# Fitting a minibinder to a DUF2190 protein

Loops make an awkward surface to bind. Their oily side chains sit among charges and exposed backbone, so a partner that pushes water away must also satisfy the polar groups it covers. That is the problem at this site on a DUF2190 domain-containing protein, where loops lie alongside a few short stretches of strand.

Target sequence: MAVLQNSFSEDIPYGYAGMEADGELSNIITRTLEGDTACAFGRPVYRGTADKGVTLTVSAALMGFAIARKGLPVTSGRAADTFAPGDNVPIKERGKIWVTSAATTTDGAQVYVTSAGAVTSSSGGNTAATGWFFEDTLASAPGLVRIVRR

Starting design, a 72-residue minibinder: GHERRYVLMKIDKNANFVPGSQLLDEDDKPLAPINSMSEFASLLQDYRMKRQEAVKDENGEVRSLILVYERQ

Modelled complex:
């Protein structure tokens, strides 16, 4: 039977790096940013040296991706739209999030991260973001895409 | 047709979001700065991203994206 669908907007996605792209089925953890370098929204973050710490140094110990925070524009001591050292960073540990990819992507492809923390589809010389896959095909890079860990 | 909004989003050499984003008119001229994630959300929550394009600077490097949104 050809049924006239009551079509509805599933998602009305608008995207920028670090914006959550899923509904309520995700896992978010919070860790303290170590070091002296600010963390951009949507950036992969890694286990730090302290029990509740995270660092920007790419390693095998991926914690997830930094979630963008709705907050006041920063005036002193913090650049706008970044986490400063010592901040509590909300991290998408499992779920779906918007990131900027430095390379073209294919839906379903494995996510990789360069030594500088850039998200890429290229495996050569890069570290797998284990369990994370692209949800969008990006034909021209760089650009915004969704990534997911189920 | 449907109302569109155009956004210049700034990125660094690692494709990370950085400050300096702007709302553009249809001729790619700046209309207003976008100073925070809260402003992104407020301006675009009723919109869907329809297209994105990388913008090369004079050195051939990409430091911004043009994002095209359409009101639902």
């Amino acid at each position: 039977m050809a049924v006239l669908q009551n079509s509805f907007s599933e998602d009305i996605p608008y995207g920028y790096a670090g914006m959550e792209a899923d509904g309520e089925l995700s896992n978010i953890i919070t860790r303290t940013l170590e070091g002296d370098t600010a963390c951009a929204f949507g950036r992969p973050v890694y286990r730090g040296t302290a029990d509740k710490g995270v660092t920007l140094t790419v390693s095998a110990a991926l914690m997830g991706f930094a979630i963008a925070r709705k907050g006041l524009p920063v005036t002193s001591g913090r650049a706008a739209d970044t986490f400063a050292p010592g901040d509590n960073v909300p991290i998408k540990e499992r779920g779906k999030i918007w990131v900027t990819s430095a390379a073209t992507t294919t839906d379903g492809a494995q996510v990789y991260v360069t030594s500088a923390g850039a998200v890429t589809s290229s495996s050569g010389g890069n570290t797998a973001a284990t369990g994370w896959f692209f949800e969008d095909t990006l034909a021209s890079a760089p650009g915004l895409v969704r990534i997911v860990r189920r | 047709g449907h109302e569109r909004r155009y956004v210049l989003m700034k990125i660094d050499k690692n494709a990370n979001f950085v400050p300096g984003s702007q709302l553009l008119d249809e001729d790619d001229k700046p209309l207003a700065p976008i100073n925070s994630m809260s402003e992104f959300a407020s301006l675009l929550q009723d919109y869907r991203m329809k297209r994105q394009e990388a913008v090369k600077d004079e050195n051939g490097e990409v430091r911004s994206l043009i994002l095209v949104y359409e009101r639902q």

Every structure here, and every gain, loss or tie, is computed rather than measured. Each mutant is built from the best design so far, called the reference, and compared with it. Edits are always to the binder.

Mutant 1. Gln52→Leu lowers predicted affinity. In the reference, this strand glutamine rests against target Gly143 and Leu144 and hydrogen-bonds to the backbone of the latter. Leucine's side chain cannot make that bond, which may be why the mutant finds no reliable binding pose.

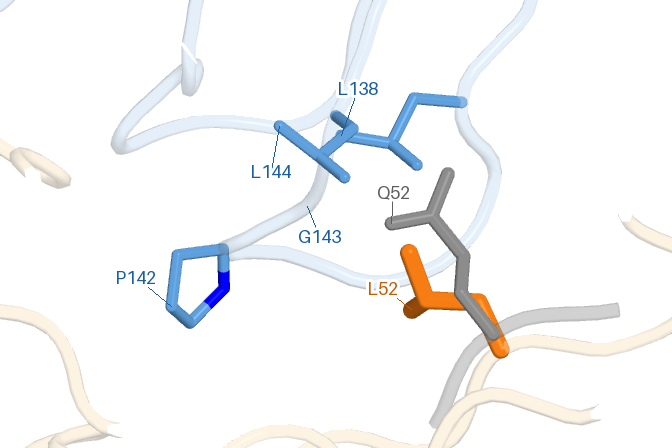
Gln52→Leu on the reference pose near target Gly143 and Leu144, with the old side chain gray, the new one orange and target residues blue. Here and below, any dashes link polar atoms that lie close in one sampled model; the description keeps to bonds found in a majority of the models.

Mutant 2. Modelled with the target, the Met49→Val, Leu65→Arg mutant seems a weaker binder. These strand positions cover target Trp98 and Pro142, respectively, in the reference. Shortening one and charging the other could each spoil nonpolar packing, but the resulting pose is too uncertain to tell.

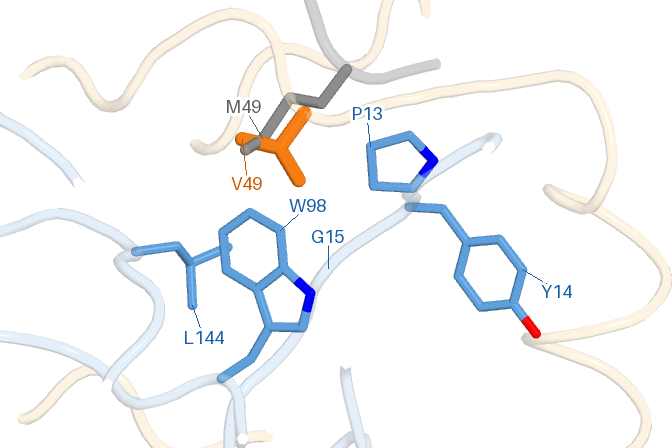
Met49→Val, overlaid on the reference pose near target Trp98 and Leu144.

Mutant 3. The Gln52→Arg mutant is expected to lose affinity, and it has no dependable pose. Arginine can donate hydrogen bonds, but it is longer than glutamine and charged, so it probably fits poorly against target Gly143 and Leu144.

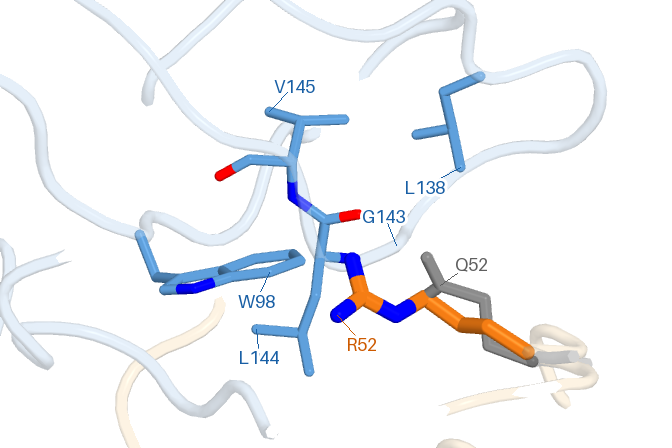
Gln52→Arg on the reference pose, beside target Gly143 and Leu144.

Mutant 4. With Ala15→Gly, Phe17→Leu, Ser38→Ala and Tyr69→Val, the design is predicted to bind less strongly. In the reference, binder loop residues Ala15 and Phe17 meet target Thr100, Ala102 and Asp81, Ser38 grazes target Lys70 and Gly71, and strand residue Tyr69 lies against target Tyr14. Every replacement is smaller, which may thin the interface, but no single edit can be blamed and the pose is unresolved.

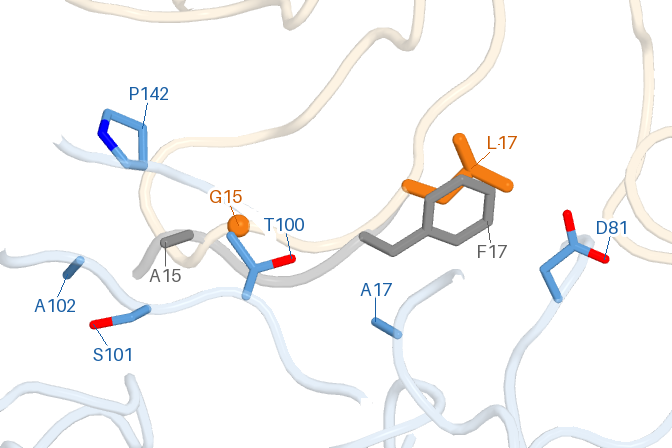
Ala15→Gly and Phe17→Leu, with target Asp81, Thr100 and Ala102.

Mutant 5. In the model, Met9→Leu with Leu65→Ala seems to disfavor complex formation. The original strand residues touch target Leu144 and Pro142, respectively. Alanine may be too short to cover the proline, though the mutant gives no trustworthy pose in which to check.

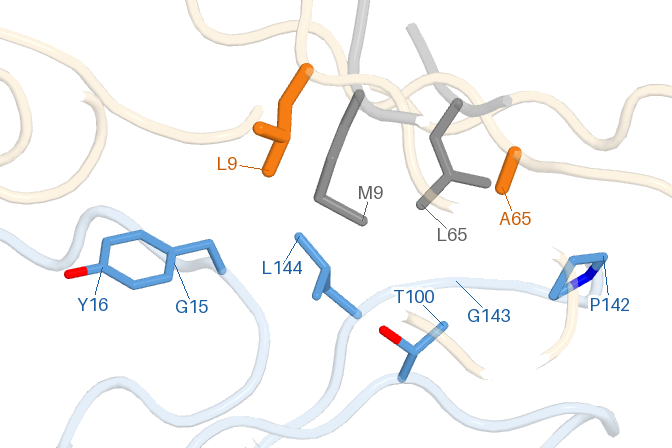
Met9→Leu and Leu65→Ala, placed on the reference pose by target Pro142 and Leu144.

Mutant 6. Tyr69→His leaves predicted affinity about where it is. Histidine keeps the packing against target Tyr14 but drops the hydrogen bond to the backbone of target Gly15, suggesting that the ring matters more than the bond. The reference keeps its tyrosine.

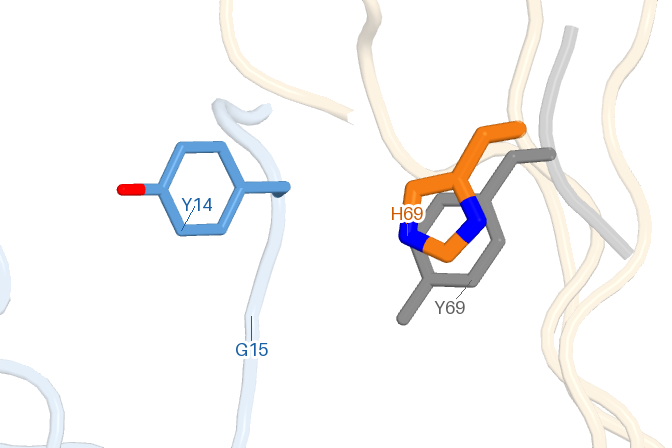
Tyr69→His beside target Tyr14 and Gly15.

Mutant 7. The Asn35→Val, Met49→Leu mutant models as a weaker binder, without a settled pose. In the reference, binder loop residue Asn35 only brushes target Ala80 and Asp81, while Met49 leans on target Trp98. Branched leucine may fit there less easily than methionine, but the two edits cannot be separated.

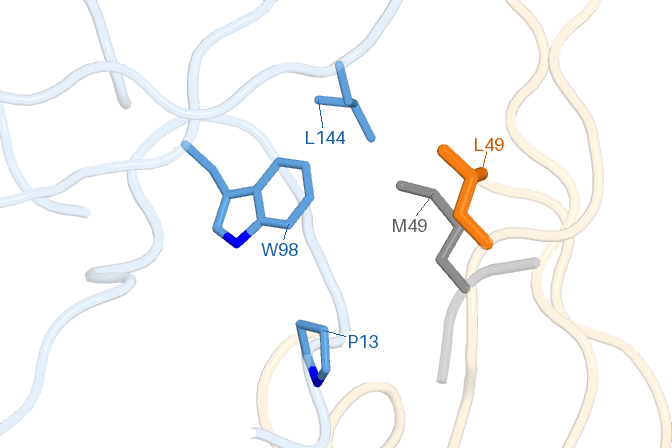
Met49→Leu on the reference pose, near target Trp98.

Mutant 8. The Ser36→Trp, Phe40→Arg mutant is predicted to lose affinity. One edit puts a bulky ring in the binder loop that skims target Asp81, and the other puts a charge where phenylalanine meets target Tyr16. Either could explain the lack of a credible pose.

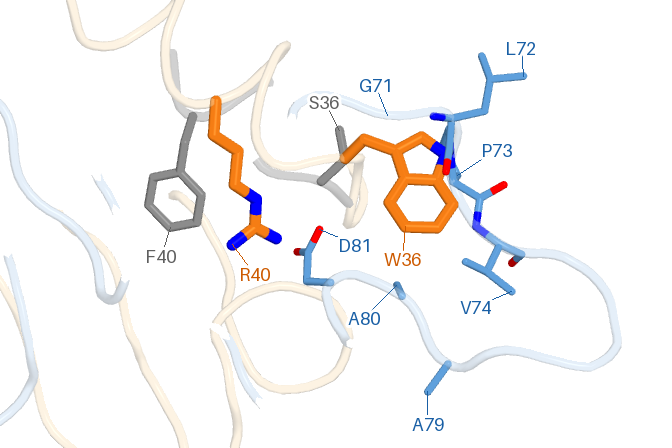
Ser36→Trp and Phe40→Arg, overlaid on the reference pose near target Gly71, Leu72 and Asp81.

Mutant 9. Given Phe40→Met, the design should bind more strongly, by the prediction, and it becomes the reference. Methionine still lies against target Tyr16, and its flexibility may let the neighbors settle. Binder Phe17 picks up target Ala17 and Phe41, and binder Gln52 reaches target Phe8, although binder Ala15 stops packing against target Thr100.

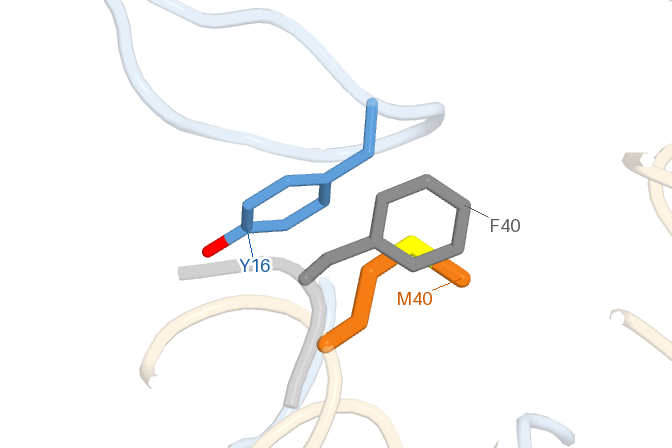
Phe40→Met next to target Tyr16.

Mutant 10. Ala15→Leu with Met49→Ala appears to disfavor the modelled complex. Leucine extends the contact with target Ala102 to Thr100, Ser101 and Pro142. Alanine gives up target Trp98, keeps Phe8 and forms a backbone-to-backbone hydrogen bond with Ile12. Elsewhere, binder Ile11 loses target Pro142 and binder Phe17 loses its recent gains, which may outweigh the new contacts.

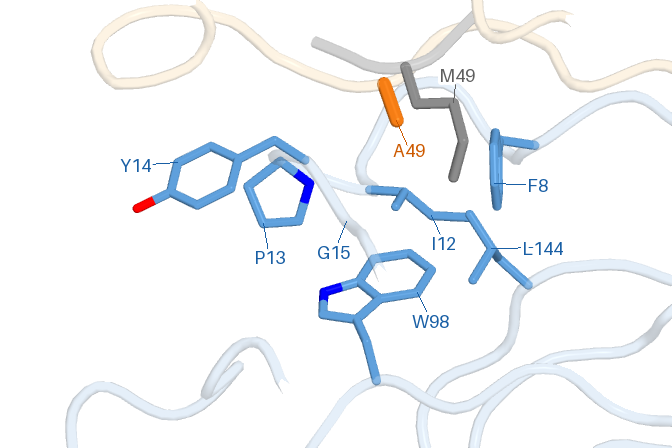
Met49→Ala among target Phe8, Ile12 and Trp98.

Mutant 11. Ala15→Leu, Ala41→Gly, Met49→Ala and Leu65→Ile together raise predicted affinity greatly, and all are carried into the new reference. The pose shifts. Binder Leu15 again spreads over target Thr100 to Ala102 and Pro142, while binder Ala49 now packs on target Ile12 as well as bonding to its backbone. Loop position 41 trades target Lys70 for a faint touch on Tyr14, and Ile65 keeps target Pro142 but leaves Gly143. Binder Ser36 gains a hydrogen bond to target Asp81. Only Gly41 and Ile65 distinguish this from mutant 10, so one or both presumably let the binder reseat itself.

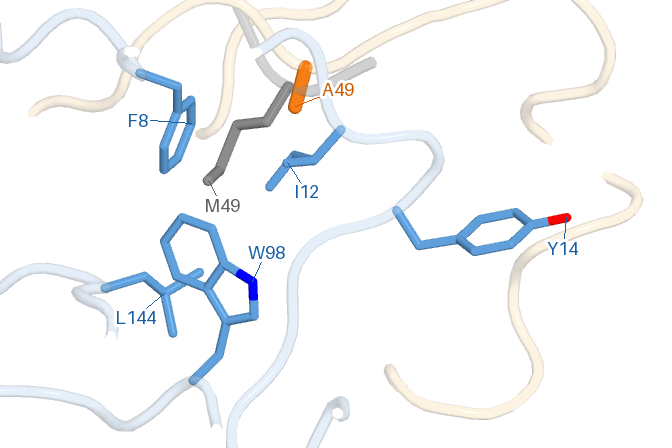
Met49→Ala with target Phe8, Ile12 and Tyr14.

Mutant 12. The Gln52→Tyr mutant looks a far weaker binder in the model, with no reliable pose. The reference glutamine now pairs its backbone with target Asn6 and nestles among Phe8, Gly143 and Leu144, still bonded to the Leu144 backbone. A rigid ring probably cannot reproduce that fit.

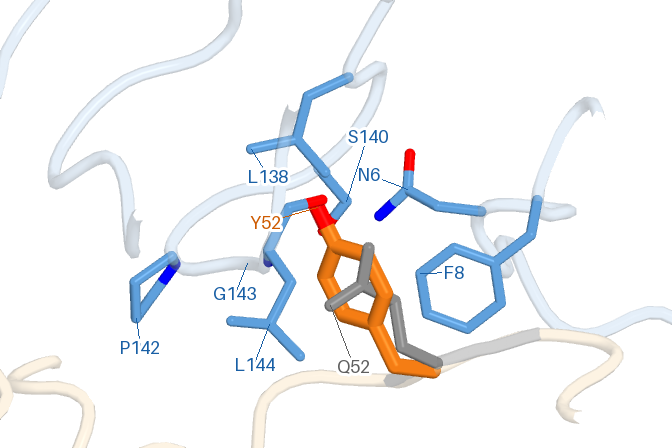
Gln52→Tyr on the reference pose, among target Asn6, Phe8 and Leu144.

Mutant 13. Gln52→Arg, on this newer reference, is expected to cost a great deal of affinity and again leaves the pose uncertain. With leucine and tyrosine also faring badly, the spot by target Leu144 seems to need both glutamine's size and its neutral amide.

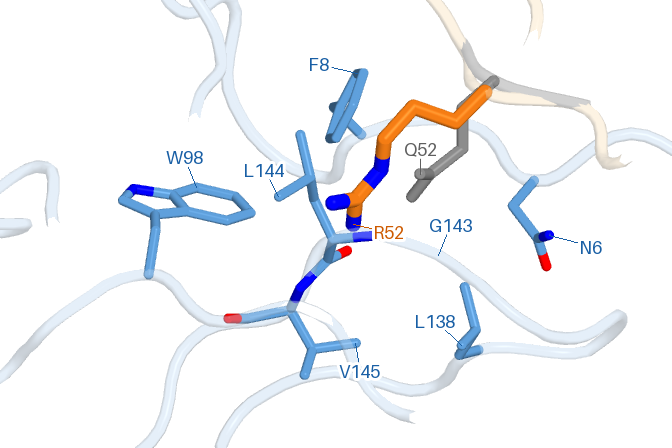
Arginine replacing Gln52, overlaid on the reference pose near target Phe8 and Leu144.

Mutant 14. With Lys50→Met, predicted binding is much weaker. This strand lysine forms a salt bridge with target Asp11 and pairs its backbone with target Phe8. Methionine has similar length but no charge, and holds no lasting target contact. The bond from binder Ser36 to target Asp81 also goes, so the salt bridge may help position the whole binder.

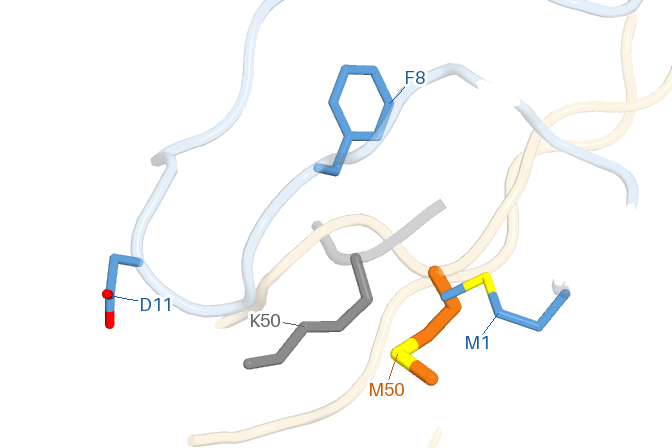
Lys50→Met with target Phe8 and Asp11.

Mutant 15. Asn14→Phe seems to strongly disfavor the computed complex, leaving no convincing pose. This loop asparagine hardly reaches target Ala116 and Ala118, so its contacts do not explain the size of the loss.

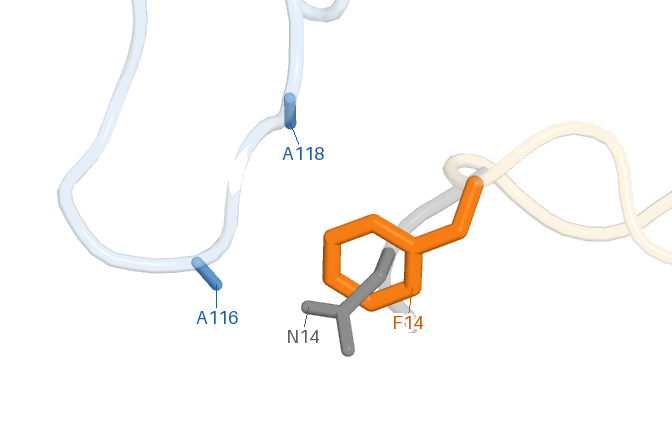
Asn14→Phe on the reference pose, near target Ala116 and Ala118.

Mutant 16. Glu53→Pro sharply reduces predicted affinity, and no clear pose emerges. The glutamate packs against and hydrogen-bonds to target Gln5. Proline removes that side chain and the backbone NH, and probably distorts the strand right beside binder Gln52.

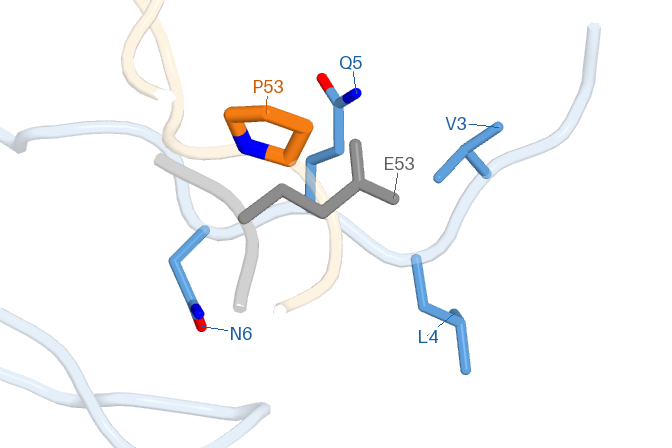
Glu53→Pro, laid on the reference pose by target Gln5 and Asn6.

Mutant 17. The Tyr69→Glu mutant is modelled as a much weaker binder whose placement is uncertain. It swaps the ring against target Tyr14 for a carboxylate that is costly to bury. Since histidine is tolerated in mutant 6, this position appears to prefer an aromatic side chain.

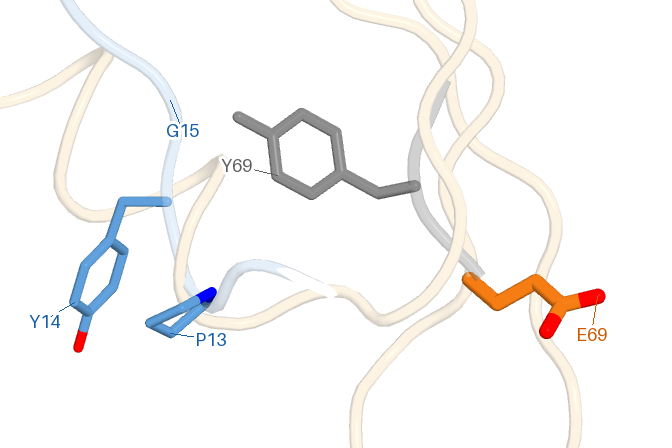
Tyr69→Glu on the reference pose, next to target Tyr14.

Mutant 18. The Arg48→Tyr, Ile65→Phe mutant is predicted to lose much of its affinity. In the reference, strand residue Arg48 lies along target Asp11, Ile12 and Pro13, and Ile65 covers target Pro142. Either new ring could crowd its site, and the positive charge near the aspartate is gone, but without a firm pose the cause stays open.

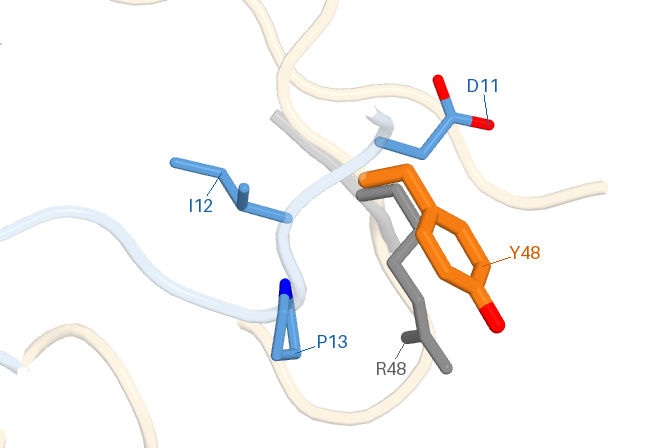
Arg48→Tyr, placed on the reference pose beside target Asp11, Ile12 and Pro13.

Mutant 19. With Phe17→Thr and Asp28→Gly, the design is expected to bind more strongly, and both loop edits are kept. Threonine releases target Ala80 but stays against Asp81, where a small polar group may be more comfortable than a phenyl ring. Binder Met9 regains a contact with target Leu144. Position 28 has no stable target contact before or after, yet glycine could alter its loop, so neither edit gets sole credit.

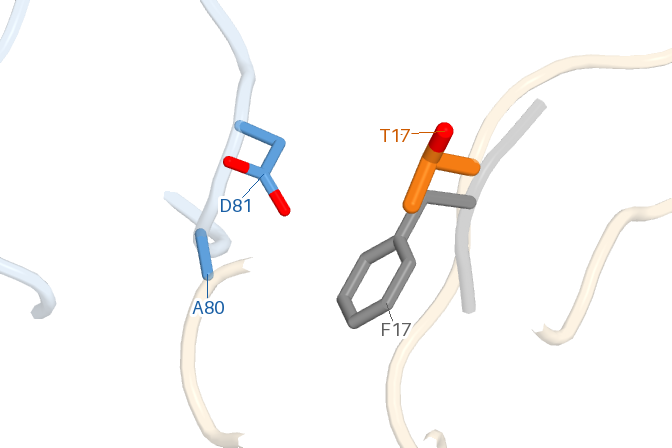
Phe17→Thr beside target Ala80 and Asp81.

Mutant 19 is the best design overall, predicted to bind far better than the start through a confidently modelled interface. It carries Ala15→Leu, Phe17→Thr, Asp28→Gly, Phe40→Met, Ala41→Gly, Met49→Ala and Leu65→Ile.

Final design: GHERRYVLMKIDKNLNTVPGSQLLDEDGKPLAPINSMSEMGSLLQDYRAKRQEAVKDENGEVRSIILVYERQ

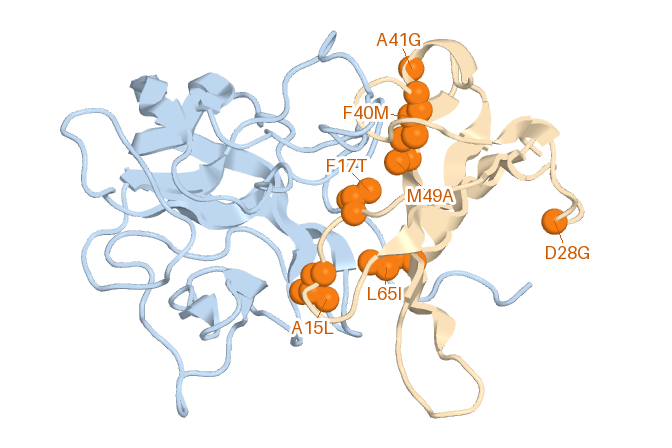
The final complex, with the target pale blue, the binder pale orange and side chains that differ from the start as orange spheres.

The predictions favor a binder whose strand from residue 48 to 53 runs along the target's N-terminal loop, making backbone bonds to Asn6, Phe8 and Ile12. That strand wants lysine at 50 for target Asp11, glutamine at 52 for the backbone of target Leu144, and no proline at 53. Alanine at 49 and leucine at 15 are favored only in company with Gly41 and Ile65.

Around the strand, the models favor an aromatic ring at binder position 69 and flexible methionine at 40, both ending up against target Tyr14. Aliphatic Leu15 and Ile65 cover target Pro142, while small polar Thr17, Ser36 and Ser38 face target Asp81. The edits to avoid are those that replace Gln52, remove the charge at 50, put an acid at 69 or add a bulky ring at 14. Rings at 36, 48 and 65 are also suspect, though each is tested only alongside another edit.